# Fitting a helical minibinder to a DUF4326 protein

A phenylalanine in a loop of the target joins an isoleucine from a strand and several helix residues to form a hydrophobic patch. The target is a DUF4326 domain-containing protein from unclassified Caudoviricetes, and its partner is a 93-residue minibinder. Every structure and binding outcome here is computed rather than measured.

Target sequence: MVGSINVTKIGNPGIADKYIRIDRLSIFGNPHHLHFEKDRTDVISKYETWFIEQINTNGLFKTLVEDMVNDVRKGVSINLMCHCAPKPCHGDVIKRYMESLL

Starting binder: SALEAFEELFKEDPDAAKDVIRIALEILDEAEQRGEMSEELKRVKRLLAKIYLELEGRPLLSEERLDEILRDAKRIIEENPELFAEAFDRFNQ

Folding the sequences together gives this model.
Amino acid sequence: MVGSINVTKIGNPGIADKYIRIDRLSIFGNPHHLHFEKDRTDVISKYETWFIEQINTNGLFKTLVEDMVNDVRKGVSINLMCHCAPKPCHGDVIKRYMESLL
Amino acid sequence: SALEAFEELFKEDPDAAKDVIRIALEILDEAEQRGEMSEELKRVKRLLAKIYLELEGRPLLSEERLDEILRDAKRIIEENPELFAEAFDRFNQ
Repeated sequence: MVGSINVTKIGNPGIADKYIRIDRLSIFGNPHHLHFEKDRTDVISKYETWFIEQINTNGLFKTLVEDMVNDVRKGVSINLMCHCAPKPCHGDVIKRYMESLL
Repeated sequence: SALEAFEELFKEDPDAAKDVIRIALEILDEAEQRGEMSEELKRVKRLLAKIYLELEGRPLLSEERLDEILRDAKRIIEENPELFAEAFDRFNQ
């Protein structure tokens, strides 16, 4: 029985077994600033490139993501908390990556 | 001692204590890359990773849960004083 992964807002995190901040105070934060709404897709795409680079080159980053994936495989629900939800954001990148490993 | 320093830091600034744990995980990752990871240290890495991630949920953690996390961290530090001495040395740079 596999758990769930959702992206939620820090101020309204929803219900889950675990809550992980993914804002700029977190190792998972997006280093790319969103200045204009029209750039949202591009900023998220830049994050995806950066995220994959971290997975491939940063052992700590990979270990933390793998621990979250293992929890979800065991039935744990995890809410990734950002400032942008429910708008598309870098949390969607993390969620899709984790889901691909279930 | 590293144990006393961690407990004081955790109570004063849990985010800074989280950074010390991150540094300890980086030290362990470096050891793994050198092929120097024992089964005991692999277990330590997994335990610290879980503590680190739980602290990422801190705004929603109760004081009771924070106390439990601190106790778990203190046991790991007590059993691995050299790891945390190095982590604190790096943290204070």

Binder helix 2 lies against target G59 and L60. On helix 3, binder Y52 touches target L64, while binder L53 meets target I20, F28, L64, D67 and M68. Binder E56 and G57 form backbone hydrogen bonds with target R21 and Y19, respectively.

Substitutions always refer to the binder. Each round is built on and compared with the parent, the best design so far.

## Round 1: K18I/Y52F/L53N

Once K18I/Y52F/L53N is made, the predicted interaction is severely undermined. No reliable binding arrangement emerges. In the parent, binder K18 has no steady contact, whereas Y52 and L53 both touch target L64. A polar asparagine in the hydrophobic patch is a plausible cost, but its share cannot be separated.

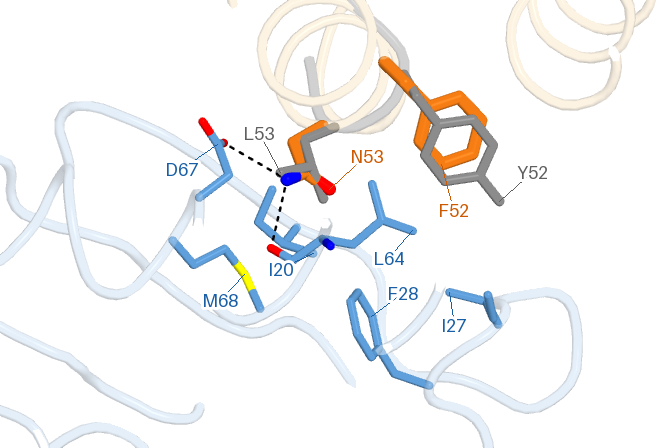
L53N and Y52F near target I20, F28 and L64, with old side chains gray, new ones orange and target residues blue. Only one of the repeated predictions is pictured each time, with dashes for its possible hydrogen bonds; the text follows the consensus of the predictions, so the two can differ.

## Round 2: G57T

With G57T installed, the design is expected to be a far inferior binder. Binder G57 hydrogen-bonds to the backbone of target Y19, and the variant cannot be placed with confidence. Threonine's branched side chain probably obstructs the close approach that glycine allows.

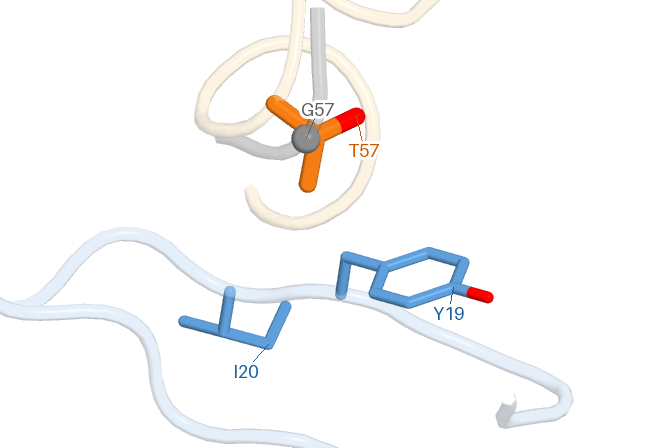
G57T beside target Y19 and I20.

## Round 3: L53I

Predicted binding deteriorates after L53I. Isoleucine retains contact with target I20, F28, L64 and M68 but loses D67. The two side chains have the same size and branch at different atoms, so shape appears to matter here along with hydrophobicity.

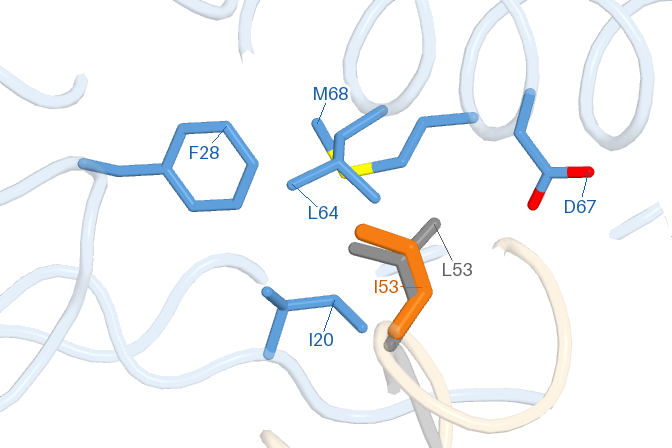
L53I among target I20, F28, L64, D67 and M68.

## Round 4: K45F

For K45F, the computed verdict is stabilizing for binding. The lysine on helix 3 touches target T63, and phenylalanine also reaches target L60, probably offering that leucine a better nonpolar partner. Elsewhere, binder K18 gains a hydrogen bond to the backbone of target L25, and binder Y52 meets target I27. This variant becomes the parent.

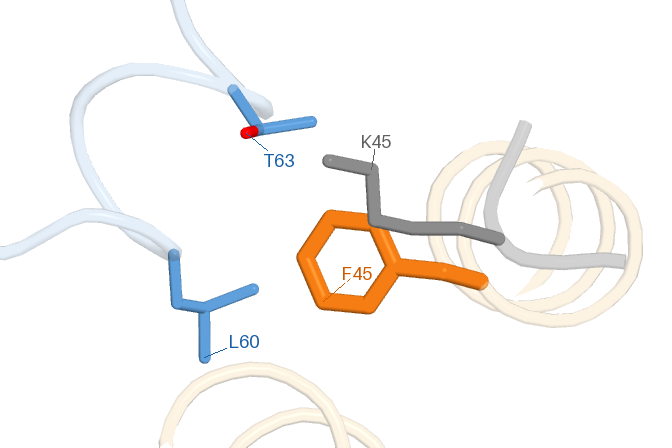
K45F beside target L60 and T63.

## Round 5: P14I/E56L/P59E

With P14I/E56L/P59E, the modelled complex seems much more tightly bound. Binder L56 gives up glutamate's hydrogen bond to target S26 but reaches target F28 and keeps the backbone bond to target R21. Binder E59 forms a salt bridge with that arginine, where proline only rested against it.

Both changes make chemical sense, placing hydrocarbon beside a ring and an acid beside a base. Binder position 14 has no steady contact before or after, though losing proline might steady helix 2. None is tested alone, and all three carry forward.

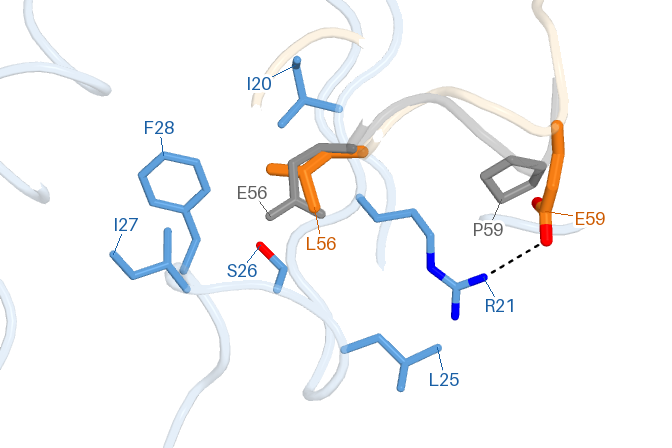
E56L and P59E near target I20, R21, S26 and F28.

## Round 6: Y52Q/L53A/G57L

The Y52Q/L53A/G57L variant shows much poorer predicted binding. It has no dependable placement, so we reason from the parent, where binder Y52 hydrogen-bonds to the backbone of target I27 and lies against target I27 and L64. Glutamine removes the ring, alanine probably underfills the hydrophobic patch, and leucine may crowd the backbone bond to target Y19.

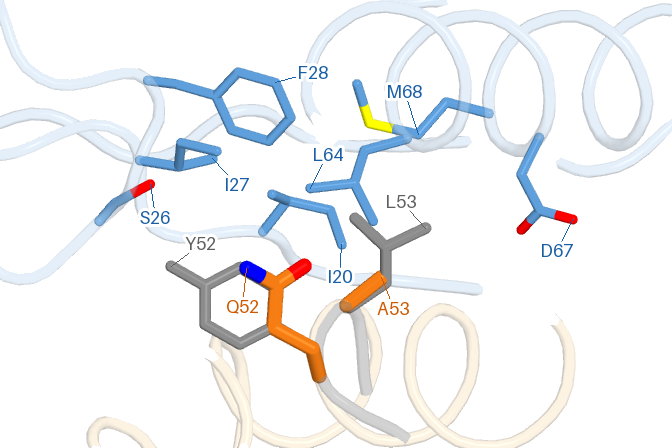
L53A and Y52Q laid onto the parent's pose, near target I27, F28, L64 and M68.

## Round 7: Y52F/E59L/L60F

Once Y52F/E59L/L60F is made, the computed interaction is greatly weakened. The variant finds no convincing position on the target. Binder F52 lacks the hydroxyl that presumably bonds to target I27, and binder L59 cannot form a salt bridge with target R21. Binder F60 adds bulk where leucine met target P13, Y19 and M81. Any of these could contribute.

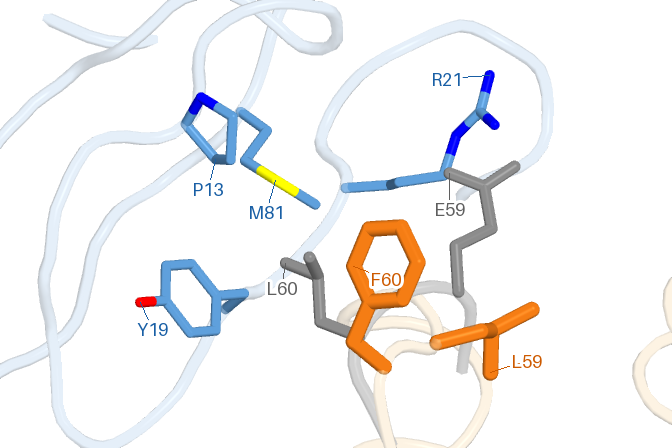
L60F and E59L laid onto the parent's pose, near target P13, Y19, R21 and M81.

## Round 8: R22K/L56M/E59R

With R22K/L56M/E59R installed, the design is predicted to bind far less well. Binder R59 puts a positive charge near target R21, likely turning attraction into repulsion. Binder K22 only grazes target I27, where arginine made firm contact, and binder M56 loses target S26. Hydrogen bonds from binder D29 and Y52 to the target backbone also disappear.

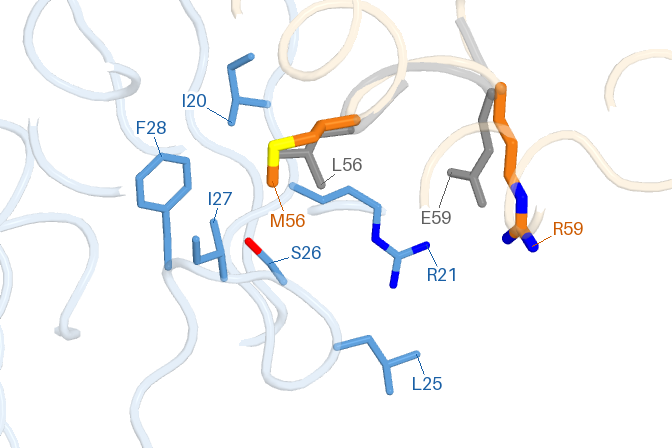
L56M and E59R near target I20, R21, S26 and F28.

## Round 9: L25A/K50L/L53N

Modelled binding declines after L25A/K50L/L53N. Binder A25 still touches target L60, but binder L50 loses the salt bridge to target D67. Binder N53 leaves target F28 and only brushes the rest of the patch, which probably suits an amide poorly. New contacts, including a salt bridge from binder R46 to target D67, may cushion the loss.

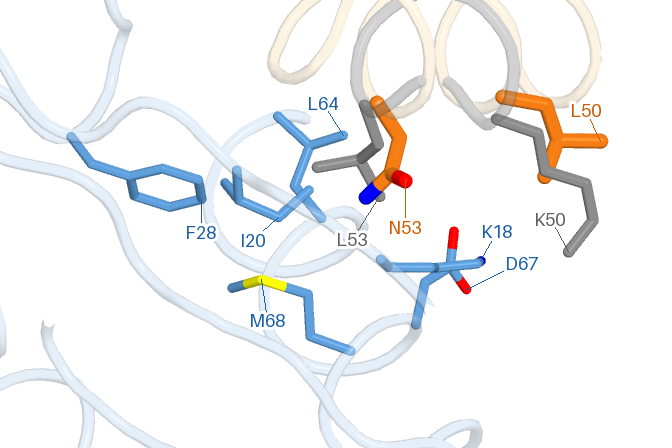
L53N and K50L near target I20, F28, L64, D67 and M68.

## Round 10: D29E/F45Y/K50F

The prediction for D29E/F45Y/K50F is strongly destabilizing for binding. The binder shifts, and its F50 lies against target I20, L64, D67 and M68 in place of lysine's salt bridge. Binder Y45 trades target T63 for L64, while binder E29 loses aspartate's hold on target G59 and L60. The new packing apparently cannot repay the displaced contacts, which include the bond from binder Y52 to target I27.

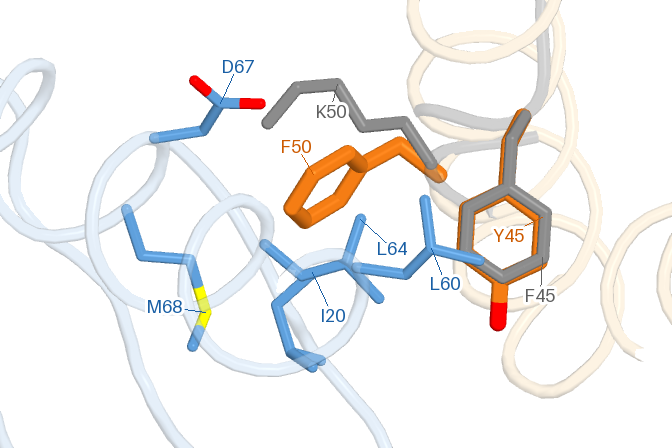
K50F and F45Y near target I20, L60, L64 and D67, with the old binder laid onto the new pose.

## Round 11: K18R/A49R/R58Y

With K18R/A49R/R58Y, the computed complex seems more tightly bound. Binder A49 scarcely reaches target L64, but arginine lies along target L60, T63 and L64 and forms a salt bridge with target D67, replacing the one from binder K50. Its hydrocarbon stem and charged tip seem well matched to this helix face.

Binder R18 keeps the bond to the backbone of target L25, and binder position 58 has no steady contact either way. The gain belongs to the set, which becomes the parent.

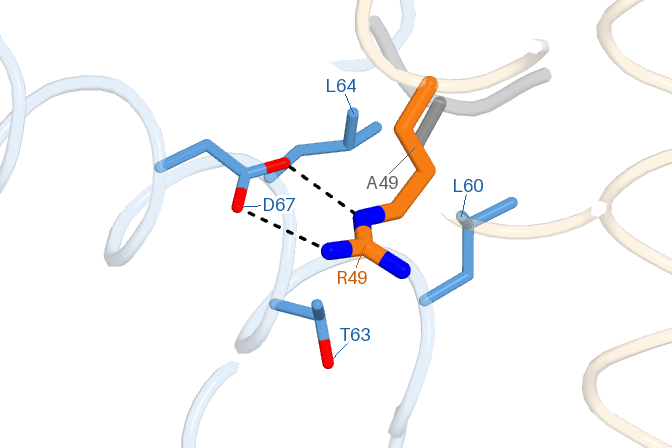
A49R beside target L60, T63, L64 and D67.

## Round 12: R49I/Y52H/L56F

The R49I/Y52H/L56F variant shows far poorer modelled binding. Binder I49 stays on the target helix but cannot pair with the charge of target D67. Binder H52 keeps target L64 while losing both packing and hydrogen bonding to target I27. Binder F56 now touches that isoleucine, and its bulk may explain why binder R18 and R22 lose their contacts with the same loop.

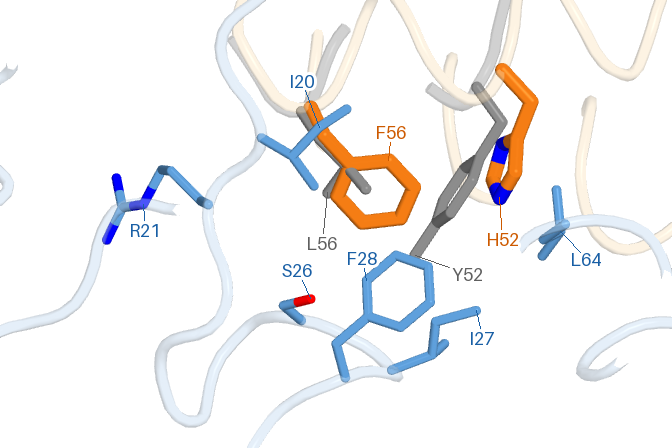
L56F and Y52H near target S26, I27, F28 and L64.

## Round 13: R49L/Y52K/L56D

Once R49L/Y52K/L56D is made, the predicted interaction is sharply undermined. No trustworthy complex results. Leucine cannot keep the salt bridge to target D67, and charges replace the binder side chains that covered target I20, I27, F28 and L64. Burying those charges against a nonpolar surface is probably costly.

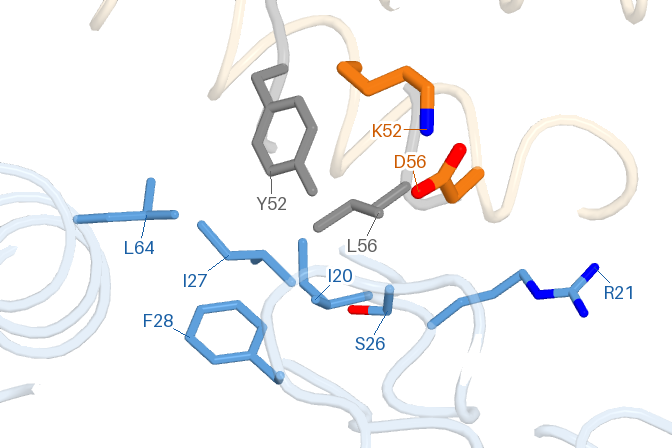
L56D and Y52K near target I20, I27, F28 and L64.

## Round 14: R49A/L60Y/A85S

With R49A/L60Y/A85S installed, the design is expected to be a roughly equivalent binder, and the parent stays. Binder Y60 keeps leucine's contacts with target P13, Y19 and M81, and binder position 85 has no steady contact. Binder A49 loses the salt bridge to target D67, while binder F45 regains target T63. Either arginine matters less than its contacts suggest, or the other changes compensate.

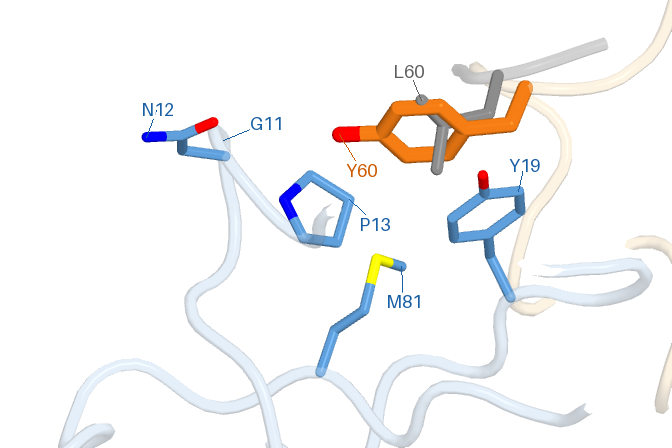
L60Y near target P13, Y19 and M81.

## Round 15: L56Q

Computed binding deteriorates after L56Q. The backbone bond to target R21 survives, but packing against target I20, R21, S26 and F28 shrinks to I20 alone. This single substitution suggests that leucine's nonpolar side chain contributes beyond the backbone pairing.

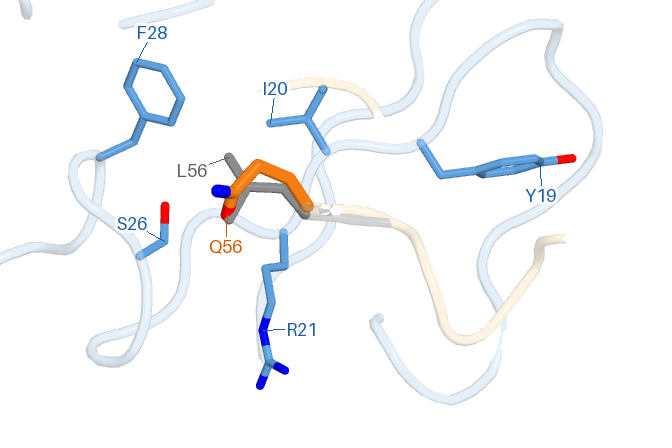
L56Q near target I20, R21, S26 and F28.

## Round 16: L60E

For L60E, the predicted verdict is about neutral for binding, so the parent is retained. Glutamate keeps contact with target P13 and Y19 but loses M81. The position may be exposed enough for the charged tip to remain in water.

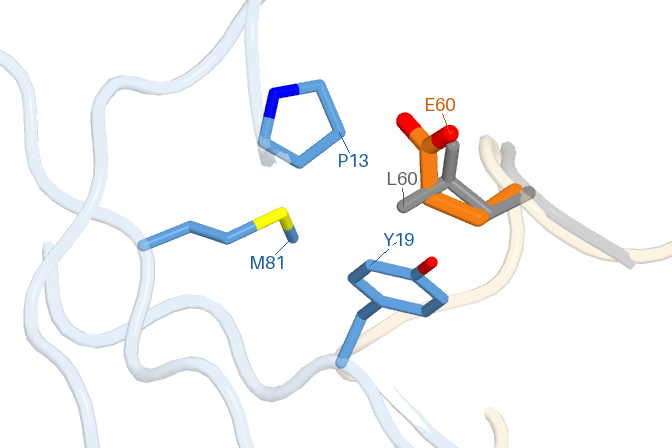
L60E beside target P13, Y19 and M81.

## Round 17: D29E/R49S/Y52F

With D29E/R49S/Y52F, the modelled complex seems much more loosely bound. Binder E29 keeps target G59 but loses the hydrogen bond to the backbone of target L60. Binder S49 gives up the salt bridge to target D67, and binder F52 retains target L64 but loses I27. Since round 14 tolerates a small residue at binder position 49, the other two substitutions are the likelier causes.

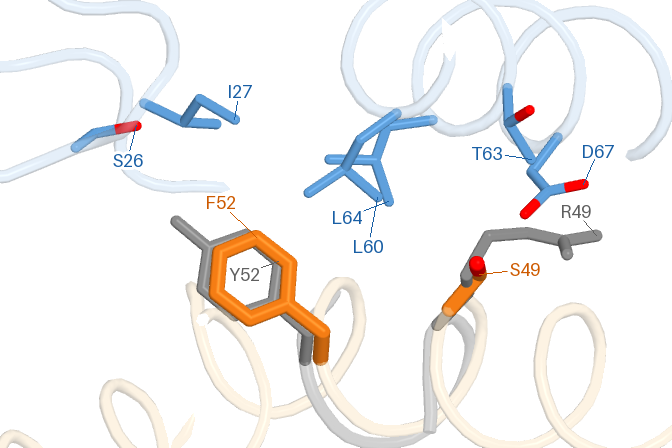
R49S and Y52F near target I27, L60, L64 and D67.

## The design with P14I/K18R/K45F/A49R/E56L/R58Y/P59E

The best design is the round 11 variant, which also carries the substitutions of rounds 4 and 5. It is predicted to bind far better than the start, with a confidently modelled interface.

Final binder: SALEAFEELFKEDIDAARDVIRIALEILDEAEQRGEMSEELKRVFRLLRKIYLELLGYELLSEERLDEILRDAKRIIEENPELFAEAFDRFNQ

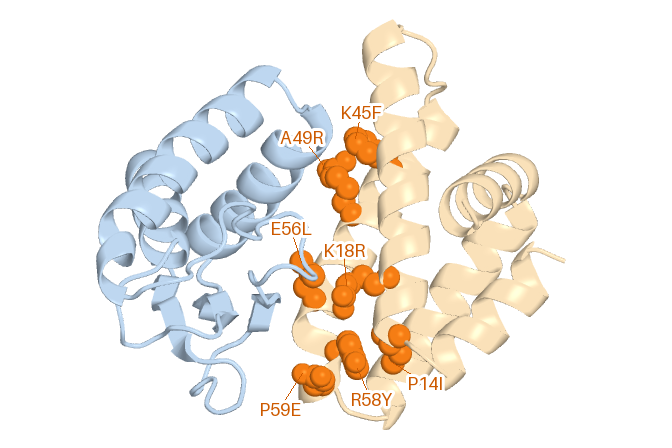
The whole final complex, with the target pale blue, the binder pale orange and side chains that differ from the start as orange spheres.

## What this target wants

The predictions favor a core on binder helix 3, with leucines at 53 and 56 against the patch around target F28, and glycine at 57 beside the backbone of target Y19. Single substitutions support all three, as well as phenylalanine at binder position 45 against target L60.

Grouped substitutions give less direct support for binder Y52 and D29, which hydrogen-bond to the backbones of target I27 and L60, respectively. They also favor glutamate over arginine at binder position 59, although its salt bridge to target R21 is not among the final model's steady contacts. Binder R49 complements target D67 but appears replaceable, and binder position 60 accepts leucine, tyrosine or glutamate.

The predictions argue against isoleucine at binder position 53, threonine at 57, and polar or charged replacements for the two core leucines. Every variant that replaces binder Y52 or D29 also fares much worse in the models, always alongside other changes, so even conservative substitutions there deserve caution.